The target is a thioesterase from Streptomyces.

Target sequence: MQKAEELELRLFVFHHSGGSHLMYRDWPSFFPAGWDVRVPDAPGRGPRDGRLPVKNMGALIEYFLNELDDGLTGRFAFFGHSLGGAVAYELTRRLLEAGRTPPVWLGVSARGTLLPDGDGTRRHLLSDAELRRELTAMGGTAPSVLDHQELWDLFAPTIRSDLRISETWRTAPLAAPLQVPLSVFGGTEDHIAPPHRLEGWAAASQRFMGLHLFEGGHFYFQDRLVEVAERIQDDVRCALLLARAPSAVAR

Starting binder sequence: MIKEMIKKVIKFADDFESPYKSKVRALKDFLDGEGKTEKEEANDLYWAYRYLSEVLRMMRNDDDVDEDEIEKLEELIDEIYKVLKKNPL

Computed backbone of the complex, before any changes:
Amino acid sequence: MQKAEELELRLFVFHHSGGSHLMYRDWPSFFPAGWDVRVPDAPGRGPRDGRLPVKNMGALIEYFLNELDDGLTGRFAFFGHSLGGAVAYELTRRLLEAGRTPPVWLGVSARGTLLPDGDGTRRHLLSDAELRRELTAMGGTAPSVLDHQELWDLFAPTIRSDLRISETWRTAPLAAPLQVPLSVFGGTEDHIAPPHRLEGWAAASQRFMGLHLFEGGHFYFQDRLVEVAERIQDDVRCALLLARAPSAVAR
Amino acid sequence: MIKEMIKKVIKFADDFESPYKSKVRALKDFLDGEGKTEKEEANDLYWAYRYLSEVLRMMRNDDDVDEDEIEKLEELIDEIYKVLKKNPL
């Protein structure tokens, strides 16, 4: 049983389209012992989860609000990759709208602008052949899976469902940018969410902490998790300092 | 541990008796291969876990499937999960 003085922070990591917590299983080992790193699954991912996949972002956010309820107290932060970036942002909005404690820091990874027009892509509507080509370029699903008909047939519906949630995501303009510190992460060679598409996030928060680019593609962190985790830790610690004192954040 | 678990999945696929045996056996050619790195094998085992989890969900929704078959597959999936949790990417 952990006491408040032993737990520094709970970090929620939200996975990408078609992902699960197991693709992020090594993340906890790259964070301090006082950090409780959790990677919740979207519904319908586990062998014992009898729930159906949800159909849209609203349903996904309701699911996470209910599933994570007790964990969304005290000091916590959000990091989300791709689809998970949209989830992290929308959860933050919902907590603020409900008058609940927001995360101390919001990290969005490899997900283009969140403003009303969405990302403009419709990969969930592509033919199987086209979708396989797009997924090969994106990464995250091994080519051996994409080239194996039995595995593909089984996974394609879930992949399309997750892509549809991400690609049909729309959000109303905020009356004002978020007060939550926001950092954005991406890969320099990401053709799915290229660096220039990430720049729009600066307008989403009054406490924008920066755009952090790493060498690599859409899954830039897979080969440099030490470096990425250190950046997250630095930003979260800076965000916590801002909350306690009005000192300027060094950039 | 990864390679040993992959061999265990392949043997399970050979021995598994169920209306779903052909779906489970599809993993054999996916997992078979020589010259794979440890990272490639861990990735294969992860996708095998995901695939078997979906097969299990199909089996649970099929009234013609014996509970014994479900339990056997659940046990394998749980073993794979433990191995994956112990072996980071």
């Amino acid at each position: 049983m952990q006491k408040a003085e032993e737990l520094e922070l709970r970090l929620f990591v939200f996975h990408h389209s078609g992902g699960s917590h197991l693709m992020y299983r090594d993340w906890p080992s790259f964070f301090p012992a006082g950090w409780d790193v959790r990677v919740p699954d979207a519904p319908g991912r586990g062998p014992r989860d009898g729930r159906l996949p949800v159909k849209n972002m609203g349903a996904l956010i309701e699911y996470f609000l209910n599933e994570l309820d007790d964990g969304l107290t005290g000091r916590f932060a959000f990091f989300g990759h791709s689809l998970g970036g949209a989830v992290a942002y929308e959860l933050t909005r919902r907590l603020l709208e409900a008058g609940r404690t927001p995360p101390v820091w919001l990290g969005v990874s490899a997900r283009g602008t969140l403003l009303p027009d969405g990302d403009g892509t419709r990969r969930h509507l592509l033919s199987d052949a086209e979708l396989r080509r797009e997924l090969t370029a994106m990464g995250g699903t091994a080519p051996s899976v994409l080239d194996h008909q039995e595995l593909w047939d089984l996974f394609a519906p879930t992949i399309r469902s997750d892509l549809r949630i991400s690609e049909t995501w729309r959000t109303a303009p905020l009356a004002a940018p978020l007060q939550v510190p926001l950092s954005v992460f991406g890969g320099t060679e990401d053709h799915i969410a290229p660096p220039h598409r990430l720049e729009g996030w600066a307008a989403a928060s009054q406490r924008f902490m920066g755009l952090h680019l790493f060498e690599g593609g859409h899954f830039y962190f897979q080969d440099r998790l030490v470096e990425v985790a250190e950046r997250i830790q630095d930003d979260v610690r800076c965000a916590l300092l801002l909350a306690r004192a009005p000192s300027a954040v060094a950039r | 541990m990864i390679k040993e678990m992959i061999k265990k999945v392949i043997k399970f696929a050979d021995d598994f008796e169920s209306p779903y045996k052909s779906k489970v056996r599809a993993l054999k050619d996916f997992l078979d291969g020589e010259g794979k790195t440890e990272k490639e094998e861990a990735n294969d085992l992860y996708w095998a876990y995901r695939y078997l989890s979906e097969v299990l969900r199909m089996m649970r929704n099929d009234d013609d499937v014996d509970e014994d078959e479900i339990e056997k597959l659940e046990e394998l999936i749980d073993e794979i999960y433990k191995v994956l949790k112990k072996n980071p990417l």

Every structure and every effect on binding described here is predicted by computation, not measured.

The first step puts proline in place of the binder's Asp63, and the edit is predicted to be harmless. Neither residue makes steady contact with the target from this loop, so the interface has little to gain or lose. The starting design remains the parent, the design on which edits are made and against which they are judged.

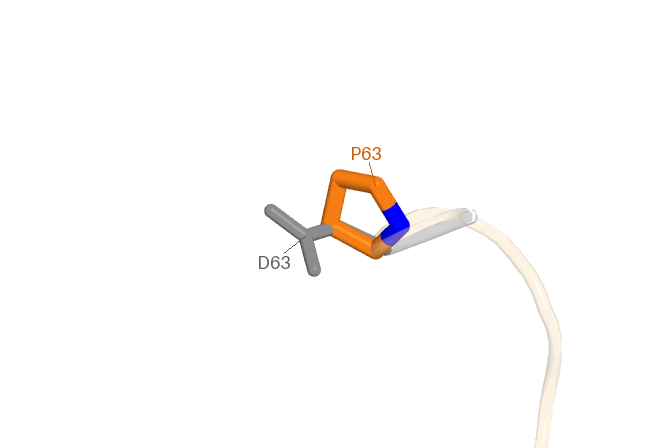
Proline in place of binder Asp63, with no target residue near enough to draw; close-ups show old side chains gray, new ones orange and target residues blue. Only one of the repeated predictions is pictured each time, with dashes for its possible hydrogen bonds; some don't hold up in repeat predictions, and the text doesn't count them.

Glutamate in place of Asp29, on the binder's second helix, leaves predicted binding about the same. Aspartate hydrogen-bonds to target His148, whereas the longer glutamate only grazes it. That bond therefore seems to contribute little. The parent keeps aspartate.

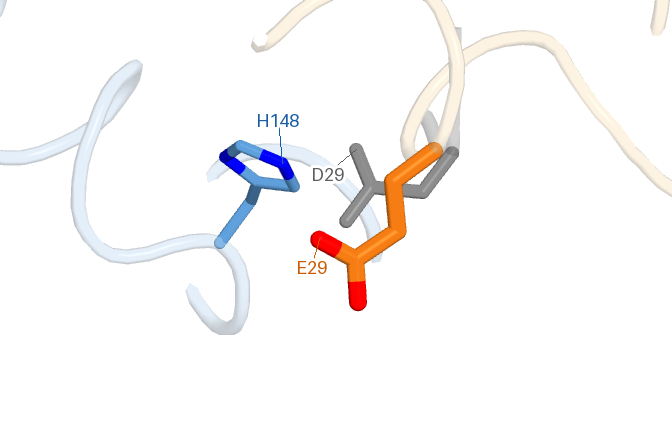
Glutamate in place of binder Asp29, with target His148.

With isoleucine in place of Glu54, on the third helix, the binder is predicted to bind more tightly. Glutamate rests against target Leu154; isoleucine touches both Leu154 and Phe155. A nonpolar side chain probably suits this greasy patch better than a charge that prefers water. The gain comes even though binder Arg57 loses its packing on target Gly44 and its hydrogen bond to the backbone of target Asp49. This design becomes the parent.

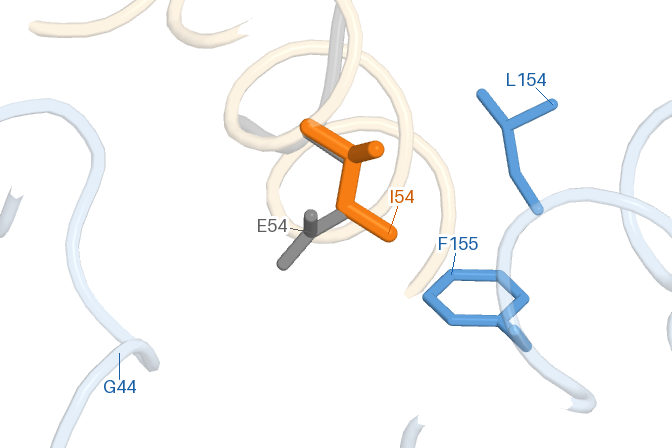
Isoleucine in place of binder Glu54, with target Gly44, Leu154 and Phe155.

The next step combines lysine in place of Arg25, methionine in place of Arg50 and phenylalanine in place of Leu89. Together they are predicted to be neutral. Binder position 25 has no lasting target contact either way. On the third helix, Met50 keeps arginine's packing on target Ser20 and Phe155, shedding both a hydrogen bond to the target's Gly18 backbone and a like charge near its Arg45. At the binder's tail, Phe89 adds packing on target Arg25. These effects may be small or may cancel, and none of the edits is kept.

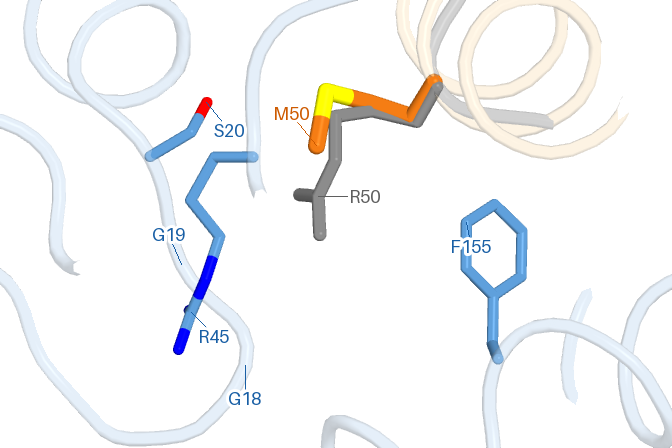
Methionine in place of binder Arg50, with target Gly18, Gly19, Ser20, Arg45 and Phe155.

Arginine in place of Tyr46, also on the third helix, is predicted to destabilize the complex. Tyrosine hydrogen-bonds to target Ser20 and lies against Leu22 and Met23. Arginine holds on to Leu22 but leaves the other two, settling against target Arg25. Trading an aromatic ring on a nonpolar surface for two neighboring positive charges is the likely cost. Tyrosine stays.

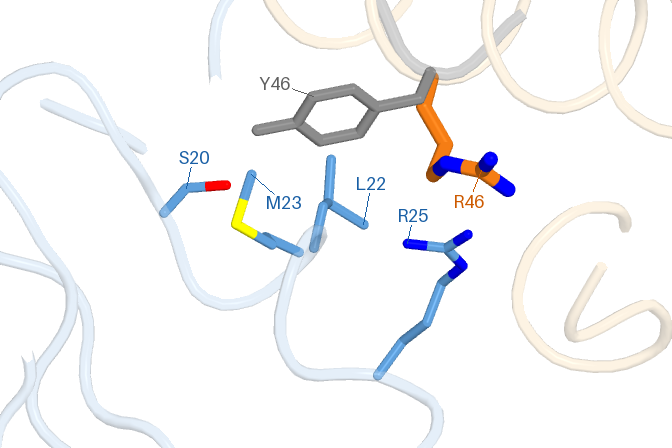
Arginine in place of binder Tyr46, with target Ser20, Leu22, Met23 and Arg25.

Leucine in place of Arg50 makes no appreciable difference to predicted binding. It removes the positive charge near target Arg45, but also gives up the hydrogen bond to Gly18 and the packing on Ser20, retaining only Phe155. As with methionine, relief from repulsion may be offset by lost contact. The parent is unchanged.

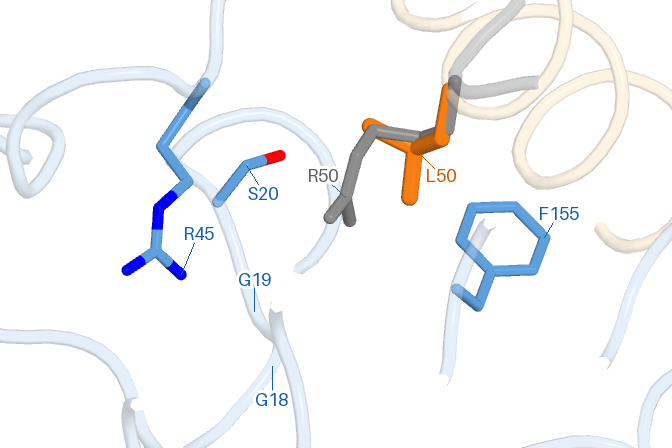
Leucine in place of binder Arg50, with target Gly18, Gly19, Ser20, Arg45 and Phe155.

Glutamate in place of Arg50 is predicted to stabilize the complex. It still packs on target Phe155, and exchanges the hydrogen bond to Gly18 for one to Ser20. Nearby, binder Trp47 gains contact with target Ala142, and binder Ser53 with target Gly46. Since leucine brings no gain, removing the positive charge seems insufficient. Glutamate probably succeeds by also supplying a polar partner and a charge compatible with target Arg45, although no salt bridge appears. Glu50 joins Ile54 in the parent.

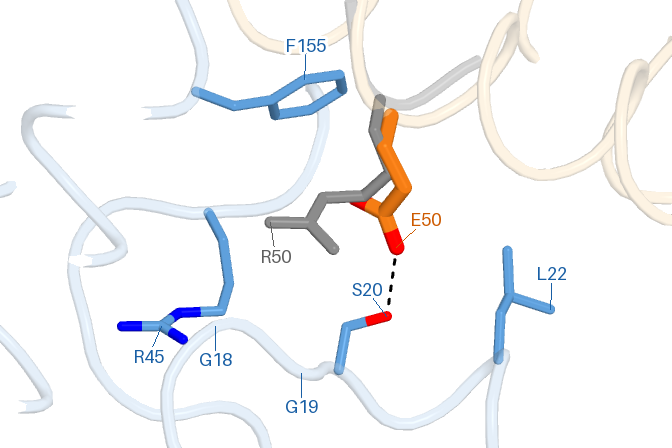
Glutamate in place of binder Arg50, with target Gly18, Gly19, Ser20, Leu22, Arg45 and Phe155.

With valine in place of neighboring Tyr51, the design is predicted to bind much more weakly. The tyrosine ring spans target Leu151, Leu154 and Phe155, while valine reaches only Leu151. The binder's second helix also rearranges its contacts, gaining some while Phe30 loses target Val145 and His148. A large side chain here appears both to cover the hydrophobic patch and to support the packing around it. The edit is dropped.

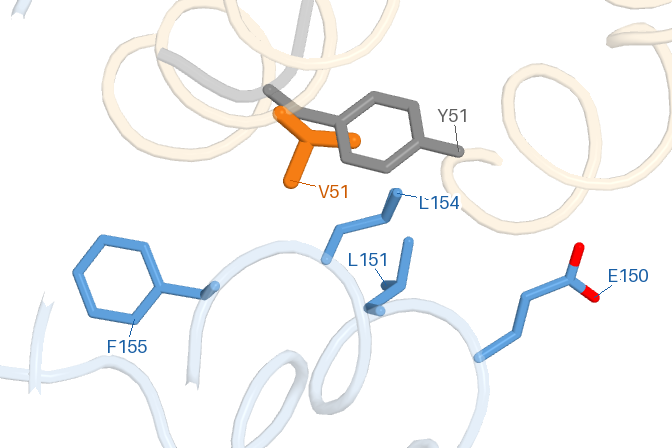
Valine in place of binder Tyr51, with target Glu150, Leu151, Leu154 and Phe155.

Lysine in place of Arg57, farther along the third helix, is predicted to be harmless. In this parent, arginine hydrogen-bonds to the backbone of target Gly44; lysine bonds to the backbone at Gly44, Gly46 and Asp49. Either long, positive side chain can serve the carbonyls of this loop, and the extra bonds bring no evident benefit. Arginine is retained.

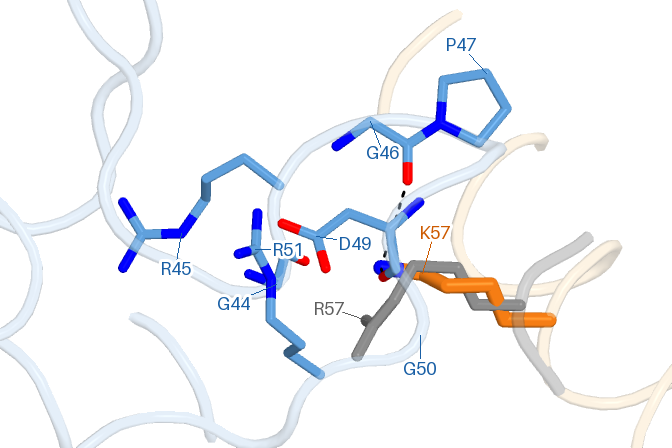
Lysine in place of binder Arg57, with the target loop including Gly44, Gly46 and Asp49.

Tyrosine in place of Leu56, glutamine in place of Arg57 and methionine in place of Arg60 are together predicted to be harmful. Tyr56 packs on target Pro47 as leucine does. Gln57 bonds to the target backbone at Pro47 instead of Gly44. Met60 loses touch with the target, giving up arginine's hydrogen bond to Pro47 and its packing on the like-charged Arg48. A looser hold on this loop is plausible, but no single edit can be blamed. All three are discarded.

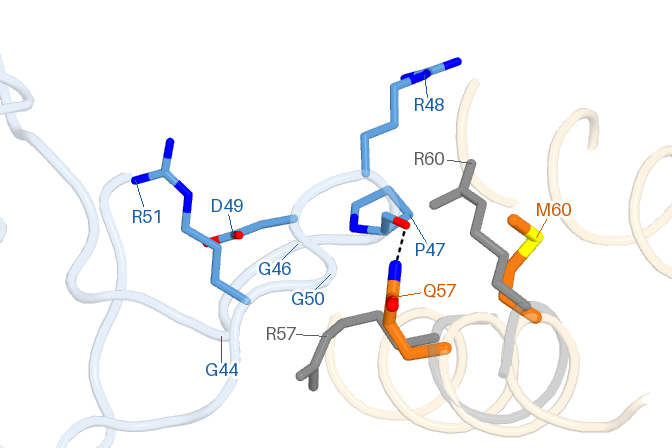
Glutamine in place of binder Arg57 and methionine in place of binder Arg60, with the target loop including Gly44, Pro47 and Arg48.

Tryptophan in place of Phe30, on the second helix, is predicted to weaken binding. Both rings pack on target Ser144, Val145, His148 and Leu151, and tryptophan adds hydrogen bonds to Ser144. However, binder Ala26 loses its backbone hydrogen bond to target His148, and binder Trp47 leaves target Ala142. The bulkier ring may push its neighbors out of position, so the parent keeps phenylalanine.

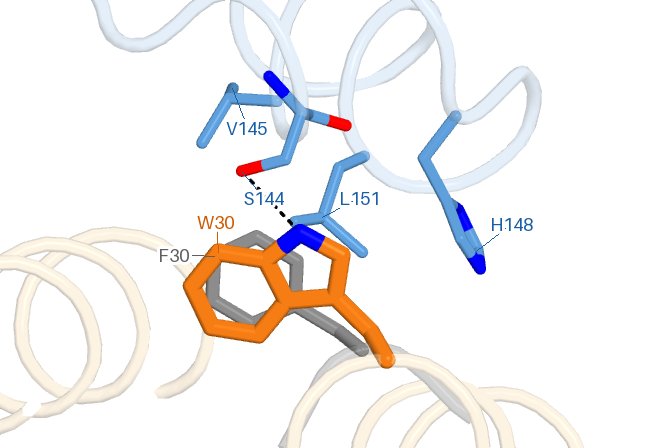
Tryptophan in place of binder Phe30, with target Ser144, Val145, His148 and Leu151.

Another step brings valine in place of Phe30, histidine in place of Arg57 and glutamate in place of Asp78, and is predicted to destabilize the complex greatly. Val30 no longer reaches target Ser144 or Val145. His57 trades the bond to target Gly44 for backbone bonds to Gly46 and Asp49 and packing on Pro47. On the fourth helix, Glu78 fails to keep aspartate's salt bridge with target Arg48. The lost packing and lost ion pair are both reasonable suspects, but their shares cannot be separated. Nothing carries forward.

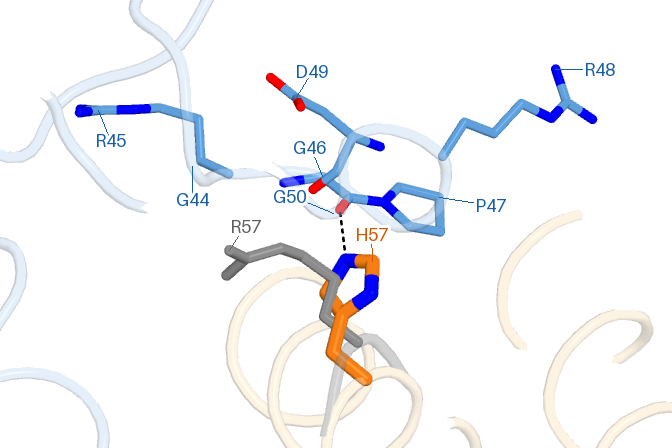
Histidine in place of binder Arg57, with the target loop including Gly44, Gly46, Pro47 and Asp49.

Phenylalanine in place of Asp29 is predicted to be harmful. Aspartate only brushes target His148 in this parent, while the ring packs on His148 and Leu151, and the residue's backbone bonds to Ser144. Yet binder Ala26 and Phe30 both lose their contacts with His148. Given that glutamate is tolerated here, the trouble may be a bulky ring displacing better-placed neighbors. Aspartate stays.

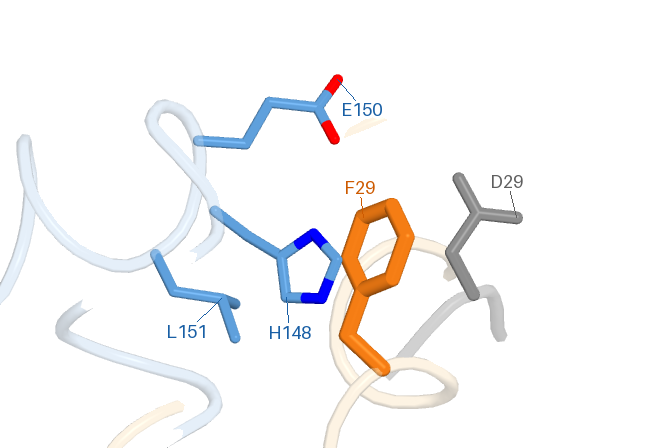
Phenylalanine in place of binder Asp29, with target His148, Glu150 and Leu151.

With arginine in place of Ala26, on the same helix, the binder is predicted to bind more weakly. Arginine forms a salt bridge with target Glu150, which alanine simply packs against, but the backbone hydrogen bond to His148 disappears. Binder Trp47, Tyr51 and Met58 also lose contact with target Ala142, Phe155 and Leu154, respectively. Alanine's small size probably allows a close fit worth more than the ion pair, and it is kept.

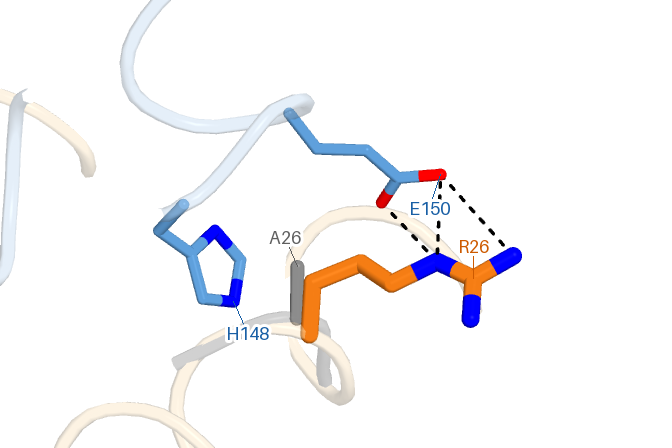
Arginine in place of binder Ala26, with target His148 and Glu150.

Arginine in place of Asn61, leucine in place of Glu74 and valine in place of Leu84 are jointly predicted to be helpful. Arg61 makes only glancing contact with target Gly50, Arg51 and Leu52, where asparagine makes no steady contact. On the fourth helix, Leu74 packs on target Pro47 and Arg48, whereas glutamate merely skims Arg48. Val84 keeps the backbone hydrogen bond to target Arg25 and adds packing on Leu22 and Arg25. This extra packing may explain the gain, which survives the loss of the bond between binder Tyr46 and target Ser20. No edit can be credited alone, and all three enter the parent.

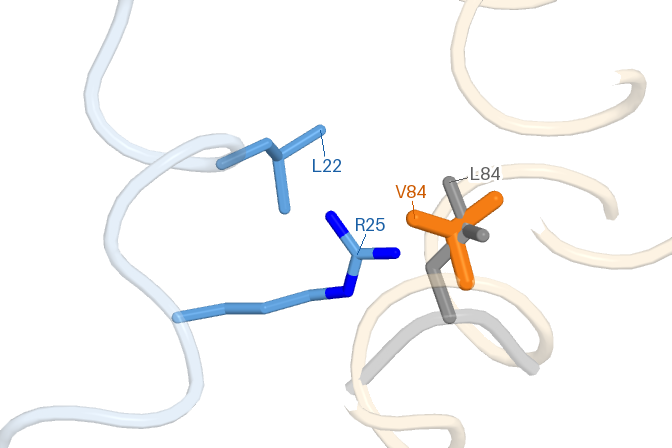
Valine in place of binder Leu84, with target Leu22 and Arg25.

Threonine in place of Asp29, leucine in place of Ile54 and tyrosine in place of Arg57 are together predicted to destabilize the complex. Thr29 preserves the hydrogen bond this parent makes to target His148, and Leu54 still packs on target Leu154 and Phe155. Tyr57 touches only target Gly50, giving up arginine's backbone bonds to Gly44 and Gly46 and its packing on Arg45. That is the most visible loss, though it is not tested in isolation. The parent stands.

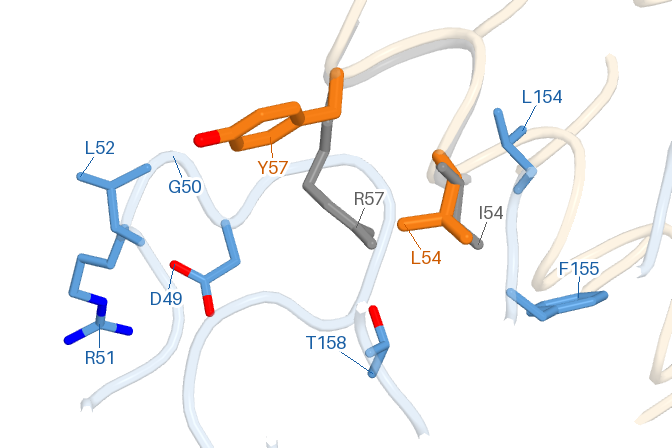
Tyrosine in place of binder Arg57 and leucine in place of binder Ile54, with target residues including Gly50, Leu154 and Phe155.

The best design overall carries Glu50, Ile54, Arg61, Leu74 and Val84. It is predicted to bind far more tightly than the starting design, and its interface is modelled with confidence.

Final binder sequence: MIKEMIKKVIKFADDFESPYKSKVRALKDFLDGEGKTEKEEANDLYWAYEYLSIVLRMMRRDDDVDEDEIEKLLELIDEIYKVVKKNPL

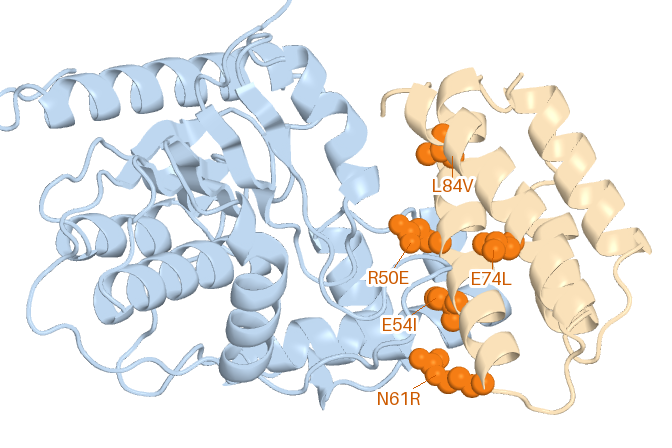
The final complex, with the target pale blue, the binder pale orange and side chains that differ from the start as orange spheres.

The predictions favor a binder that covers the target's hydrophobic patch at Leu151, Leu154 and Phe155 with a large aromatic residue at position 51 and a nonpolar one, such as isoleucine, at 54. Beside target His148, they favor a close fit with alanine at 26 and phenylalanine at 30. They prefer tyrosine to arginine at 46, against target Leu22 and Met23, and glutamate at 50, where it can bond to target Ser20.

Along the target loop from Gly44 to Asp49, arginine and lysine serve about equally at binder position 57. Arg60, Asp78 and the trio of Arg61, Leu74 and Val84 also look worth keeping, though the evidence comes only from combined edits. The predictions argue against shrinking Tyr51, adding bulk at 26, 29 or 30, and bringing positive charge close to the target's Arg25. A new hydrogen bond or salt bridge is not expected to help if it unsettles the fit around it.